Tuning a minibinder against an Enterococcus GNAT family acetyltransferase

The starting design is an 80-residue minibinder that rests its second and third helices against a GNAT family acetyltransferase from Enterococcus.

Target sequence, possibly one domain of the protein: MKEMKERKIIPCEDADLLAKLYQSVQEVHHQLIPNVFKSFDYEAFRDLLQDLLATETHHFFVAWQKQPCGFIHLKEIELSDTPLMVSQRRLEIEALSVENEYQKQGVGETLLTYAADFAREKQFATLTLNFWAKNQVADFYQRNGFQVERYRACKIL

Starting design: SDDEDAEDDKAIAELILAIIAIKAAKAGNEVVAILFSQAESNLPSFESQMANTTDPDERKKIRKRFIKIFKKLLRRMEAQ

Modelled complex:
Amino acid sequence: MKEMKERKIIPCEDADLLAKLYQSVQEVHHQLIPNVFKSFDYEAFRDLLQDLLATETHHFFVAWQKQPCGFIHLKEIELSDTPLMVSQRRLEIEALSVENEYQKQGVGETLLTYAADFAREKQFATLTLNFWAKNQVADFYQRNGFQVERYRACKIL
Amino acid sequence: SDDEDAEDDKAIAELILAIIAIKAAKAGNEVVAILFSQAESNLPSFESQMANTTDPDERKKIRKRFIKIFKKLLRRMEAQ
Repeated sequence: MKEMKERKIIPCEDADLLAKLYQSVQEVHHQLIPNVFKSFDYEAFRDLLQDLLATETHHFFVAWQKQPCGFIHLKEIELSDTPLMVSQRRLEIEALSVENEYQKQGVGETLLTYAADFAREKQFATLTLNFWAKNQVADFYQRNGFQVERYRACKIL
Repeated sequence: SDDEDAEDDKAIAELILAIIAIKAAKAGNEVVAILFSQAESNLPSFESQMANTTDPDERKKIRKRFIKIFKKLLRRMEAQ
């Protein structure tokens, strides 16, 4: 019996578990931006996750109490120096989700704190993300110390 | 090659045995138990993918992928 009495953040190399946790994030994005995000396909998503788990640049962490209660997916981004831009090393949040039963209990904040500590340990200077305007998550990230750096604008032709 | 396939199958078996040994050596560690449960999930997934895949190049990719996953799990369990 795998029972956690206190919340712990544990690395996860289990694609089946991650696919189950990823379902709600994918469904929210599909509902909000259906012309960009496909509906959730468990098998296709599980297969993609297995490829990512075999890399050294994608990292998955699961918050555990009595059961999995949330996760965060991080990607290492390294951009080479160019004549116009300095080189960059940043850690990017690809996804963050908290199971419905555990929302508003500090799980998301715990995952962000863990991610920031992980980034510092690997000597990344910044933790970044992109979020879609319709996904109304700006206040959560701003409360957790994120500042918007740029906007992507779109003109429909 | 067939020799590379046999070596990879052997590597997977050895990784699983090492994971089992660490689980036993660190009995009572809740984090180790959770990491071990991830190995318990990955092994049937590996076996199922191999059973459902006939293309030799795809089978080699599956072996290499799971070797990397089991190596990560072993390292994380050892670090606890």

Every structure and outcome here comes from computational prediction, with nothing measured at the bench.

On helix 2, the binder's V31, I34 and L35 cover a largely hydrophobic patch formed by the target's M4, K8, I10 and W64. Binder Q38, S41 and N42 hydrogen-bond to the target's P11 to D14 stretch, while binder S45 and Q49 reach target Q50. Helix 3 sets I69 against target L53 and presents R65, K72, R75 and R76 to an acidic surface that includes the target's E13, D51 and E56. Each round mutates the best design so far, and only an improvement is carried forward.

Round 1. The binder is modified through S37A, S41E and K72R, and its predicted affinity falls. Position 37 has no stable contact either way. E41 gives up serine's hydrogen bond to target D14 and puts a negative charge near target D14 and D16. R72 forms salt bridges with target E13 and E56 but loses lysine's hydrogen bond to the target's T55 backbone. Charge repulsion and the lost bonds are plausible costs, though this round cannot separate them.

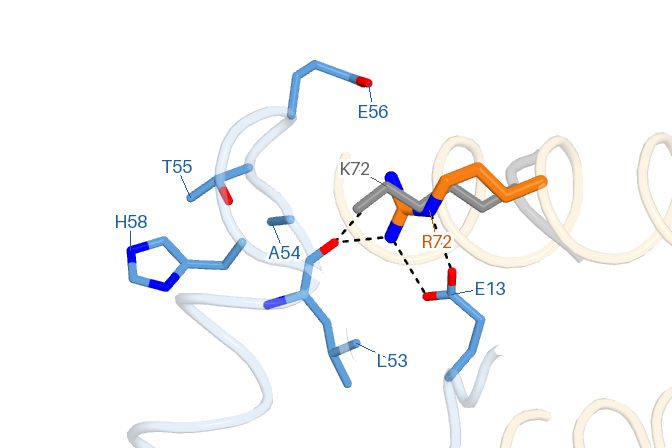
K72R is shown with the old side chain in gray, the new one in orange, and target residues including E13, L53, T55 and E56 in blue. These views use one predicted model apiece and draw its polar contacts as dashes; some don't hold up in repeat predictions, and the text doesn't count them.

Round 2. Think of D57A as a neutral mutation for predicted binding. This helix 3 position makes no lasting contact with the target as aspartate or as alanine, which probably explains why removing its charge matters so little. The mutation is not kept.

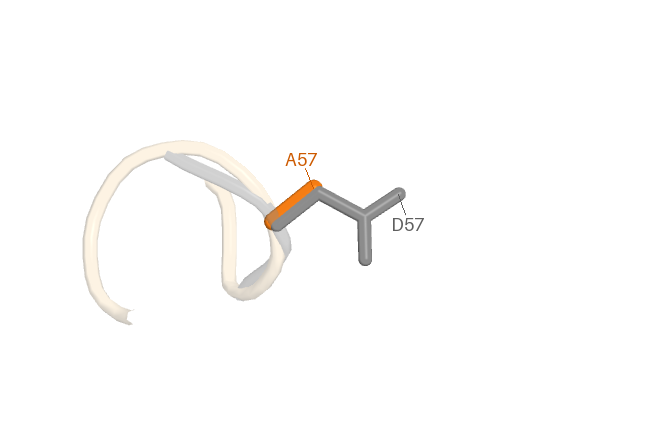
D57A is shown with no target residue near enough to draw.

Round 3. What K72N does to predicted binding, relative to the best design so far, is reduce it. Lysine reaches the backbone of target L53 and T55, whereas the shorter, uncharged asparagine hydrogen-bonds to target E13 instead. Binder K68 gains a salt bridge with target E56, and binder Q49 loses its bond to target Q50. The likely lesson is that lysine's length and ammonium tip suit those backbone carbonyls.

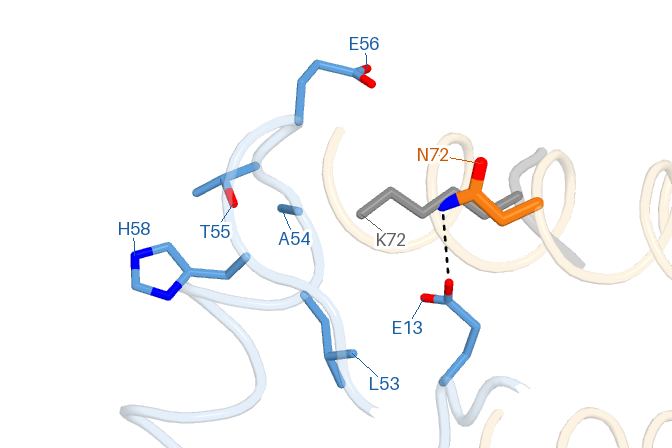
K72N is shown beside target E13, L53, T55 and E56.

Round 4. The binder bearing Q38G is predicted to stick to the target far worse than the best design so far. Glutamine, on helix 2, hydrogen-bonds to the backbone of target P11 and E13 and lies against C12 and D14. Glycine only grazes target D14, and the binder shifts position. This suggests that Q38 is an anchor, although glycine may also loosen the helix.

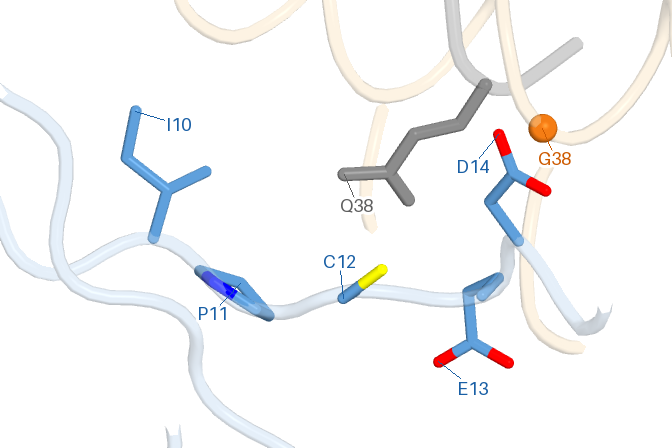
Q38G is shown against the target's I10 to D14 stretch.

Round 5. With E30D, Q38V and Q49R, all on helix 2, predicted affinity drops steeply. The binder can no longer be placed reliably on the target, so there are no new contacts to read. Valine cannot make glutamine's side-chain hydrogen bonds, which makes Q38V a suspect after round 4, but the other mutations may contribute.

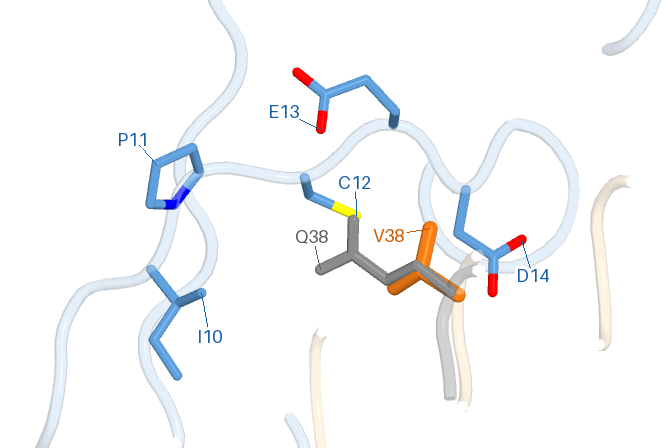
Q38V is shown with target I10, P11, C12, E13 and D14.

Round 6. Think of I34L, N42F and K68F together as a large downgrade to predicted binding. L34 still touches target I10 and W64 but no longer M4. F42 leans on target E13 and D14 without asparagine's bond to the E13 backbone, and F68 spreads from target A54 onto T55 and E56. Aromatic rings may be poor partners for acidic groups that prefer water or polar neighbors, though no mutation is tested alone.

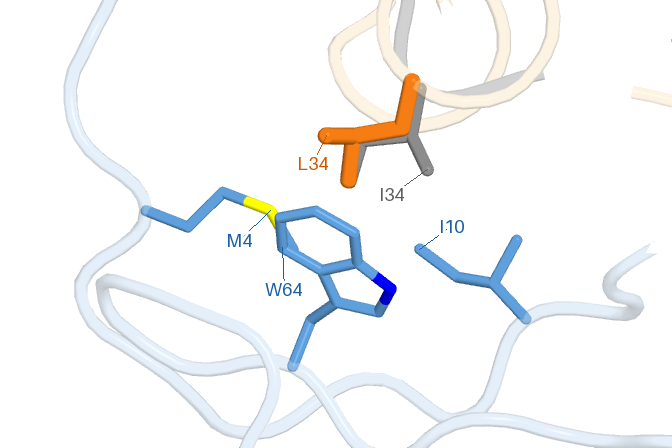
I34L is shown among target M4, I10 and W64.

Round 7. What E30K, L35F and K68E do to modelled binding is weaken it. K30 loses glutamate's contact with target M4, while F35 keeps target I10 and adds P11. E68 still rests on target A54 but brings a negative charge close to E56. That repulsion is a reasonable explanation, but it is entangled with the two helix 2 changes.

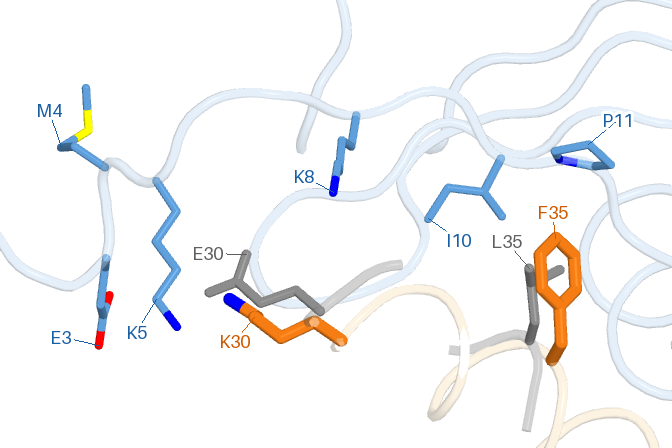
E30K and L35F are shown near target M4, K8, I10 and P11.

Round 8. The binder bearing S41N is expected to hold the target about as well as the best design so far. Asparagine hydrogen-bonds to target D14 just as serine does. Set beside round 1, this suggests that a neutral hydrogen-bond donor suits the position. Serine stays.

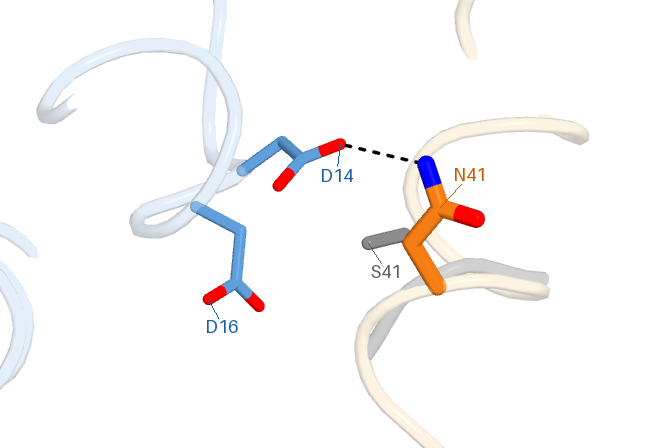
S41N is shown next to target D14 and D16.

Round 9. The binder is altered through E30Y, and its computed affinity declines. The bulky tyrosine settles against target K2 instead of M4, while binder V31 loses target K8 and binder I34 loses M4. The ring may disturb how this end of helix 2 sits, though the contacts do not reveal which loss, if any, matters.

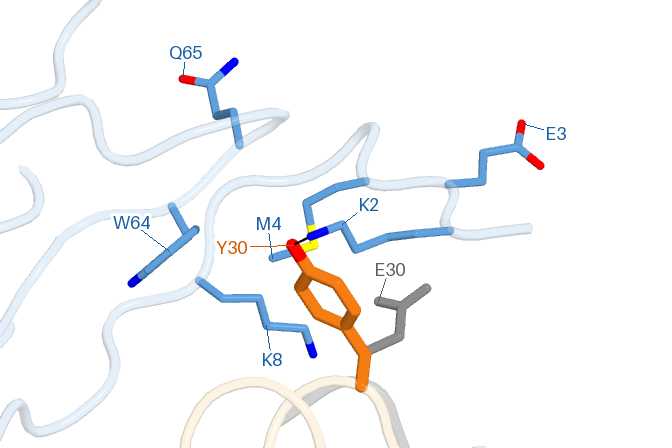
E30Y is shown with target residues including K2, M4, K8 and W64.

Round 10. Think of R75N as making little difference to predicted binding. The salt bridge from helix 3 to target E56 disappears, and asparagine finds no regular partner. Binder Q49 also loses its bond to target Q50, while binder R76 gains packing against target E13. The bridge appears dispensable, as solvent-exposed ones often are, but with no gain the starting design remains the best so far.

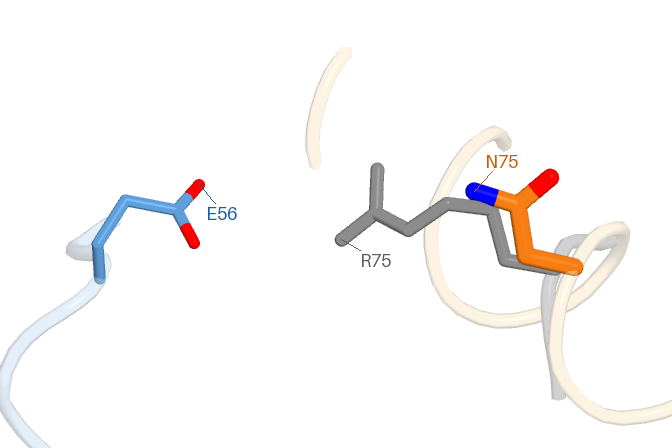
R75N is shown opposite target E56.

Round 11. What S45N, Q49N and K61R do to predicted binding is improve it greatly. Position 45 switches its hydrogen bond from target Q50 to D16, while N49 keeps the bond to Q50. On helix 3, R61 forms a salt bridge with target D51, where lysine had no consistent contact. Binder R65 adds a hydrogen bond to target Q50 and binder I69 now touches target A54, although binder V31 and L35 lose target K8 and I10, respectively. A richer polar network around the target's Q50 and D51 may explain the gain, but the credit belongs to the set. All three mutations are carried forward.

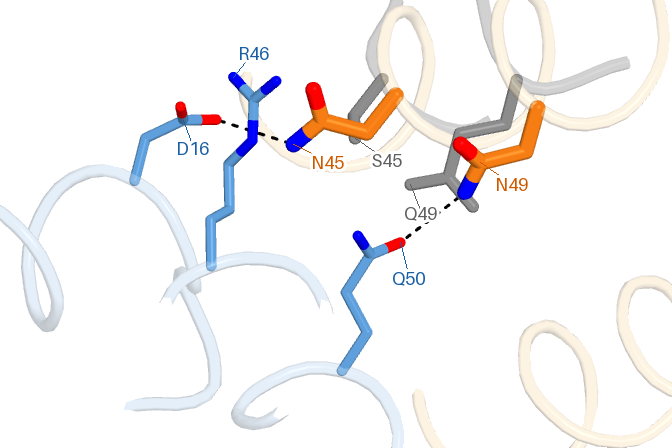
S45N and Q49N are shown with target D16, R46 and Q50.

Round 12. The binder bearing R65P is predicted to stick far less well than the new best design so far. Arginine makes a salt bridge with target D51, hydrogen-bonds to Q50 and lies along both residues and A54. Proline keeps only the A54 contact, and binder N49 loses its bond to target Q50. Proline also lacks a backbone NH, so distortion of helix 3 may add to the cost.

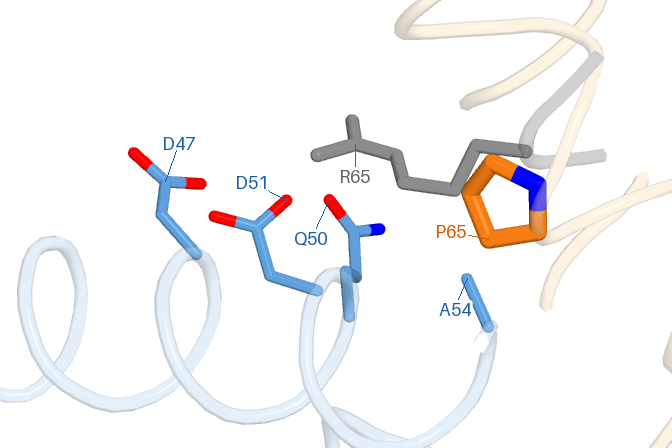
R65P is shown facing target D47, Q50, D51 and A54.

Round 13. The binder is modified through I69L, and its predicted affinity falls sharply. Isoleucine nestles against target L53 and A54, whereas leucine contacts target E13 instead. Binder R65 also loses its packing against target D51. The two isomers differ only in where they branch, so shape seems to matter here beyond hydrophobicity alone.

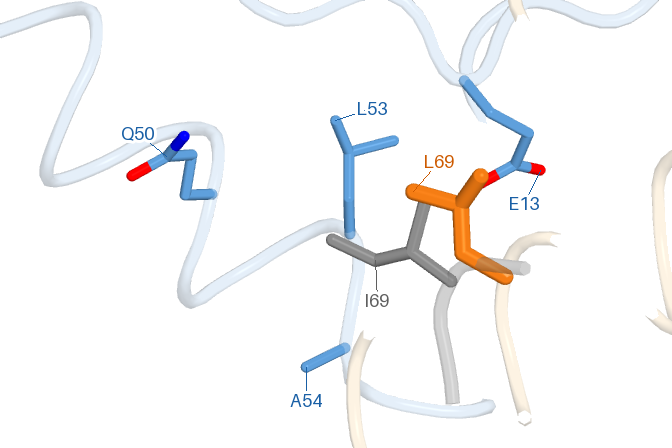
I69L is shown among target E13, Q50, L53 and A54.

Round 14. Think of N49M as a downgrade to expected binding. Methionine gives up asparagine's hydrogen bond to target Q50 and makes no persistent contact of its own. Binder R61 loses its bridge to target D51 and binder R65 its bond to Q50, while some packing is gained elsewhere. The small amide may help organize the neighboring polar network.

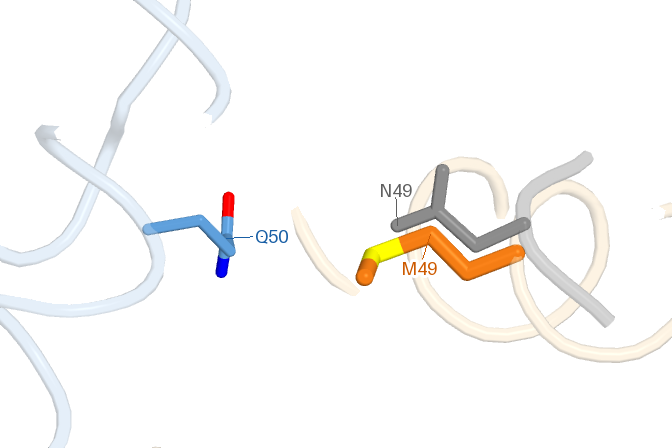
N49M is shown beside target Q50.

Round 15. What R76H does to predicted binding, relative to the best design so far, is improve it. Near the end of helix 3, histidine keeps arginine's packing against target P11 and E13 and replaces the E13 salt bridge with a hydrogen bond. Binder K72 now forms a salt bridge with that glutamate, and binder L35 regains target I10. The compact ring may fit this spot while leaving E13 free to pair with the lysine. R76H is carried forward.

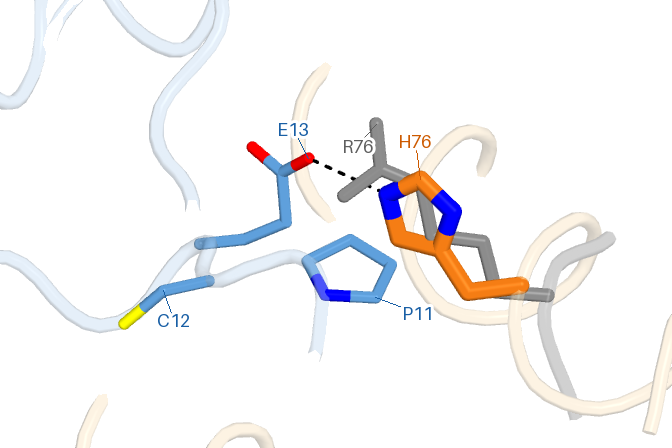
R76H is shown against target P11, C12 and E13.

Round 16. The binder bearing G28D, K72H and R75Y is predicted to hold the target less well than the best design so far. D28, in a loop, loses glycine's faint contact with target K2, and Y75 loses the bridge to target E56. H72 hydrogen-bonds to target E13, E56 and the L53 backbone, but gives up the E13 salt bridge and the T55 backbone bond. Binder N45 and R61 also lose their links to target R46 and D51, respectively. Rounds 3 and 10 point toward K72H as the likelier cost, without proving it.

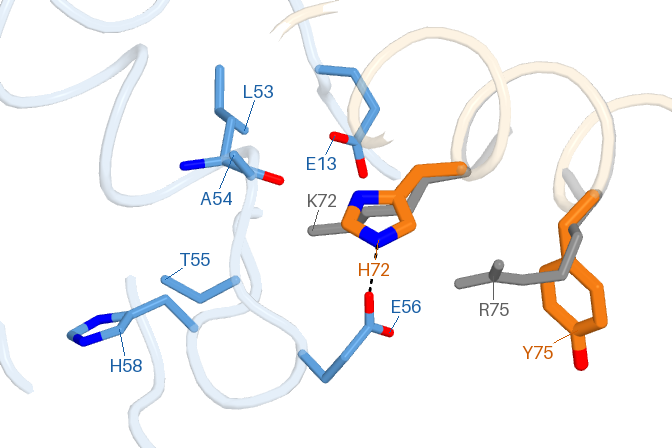
K72H and R75Y are shown near target E13, L53, T55 and E56.

The best design overall is the one from round 15, carrying S45N, Q49N, K61R and R76H. It is predicted to bind far better than the start, and its interface is modelled with confidence.

Final design: SDDEDAEDDKAIAELILAIIAIKAAKAGNEVVAILFSQAESNLPNFESNMANTTDPDERKRIRKRFIKIFKKLLRHMEAQ

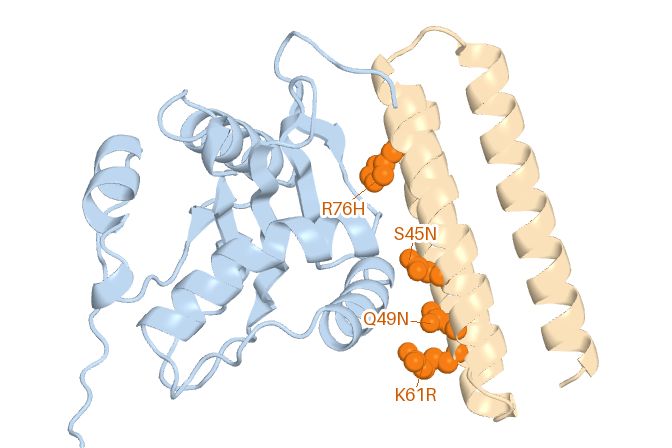
The whole final complex is shown with the target in pale blue, the binder in pale orange, and the side chains of S45N, Q49N, K61R and R76H as orange spheres.

Against this target, the predictions favor a binder built around Q38, R65 and I69, where single mutations each cause a large predicted loss. Position 38 calls for glutamine's reach to the backbone of target P11 and E13. Position 65 suits an arginine spanning target Q50 and D51, although only proline is tried in its place. Position 69 prefers isoleucine's shape against target L53 and A54. Lysine is favored at 72, where every replacement tried loses the bond to the target's T55 backbone.

Around that core, the predictions favor N45, N49 and R61 as a group, engaging the target's D16, R46, Q50 and D51, and histidine at 76 against target P11 and E13. Binder V31, I34 and L35 supply aliphatic cover for target I10. Binder position 41 accepts serine or asparagine, and positions 57 and 75 tolerate the single mutations tried.

The predictions argue against glycine or proline at the helical anchors, tyrosine at 30 and methionine at 49. Less certainly, since the evidence comes from combined mutations, they also discourage aromatic rings at 42 and 68, and acidic side chains facing the target's D14, D16 or E56.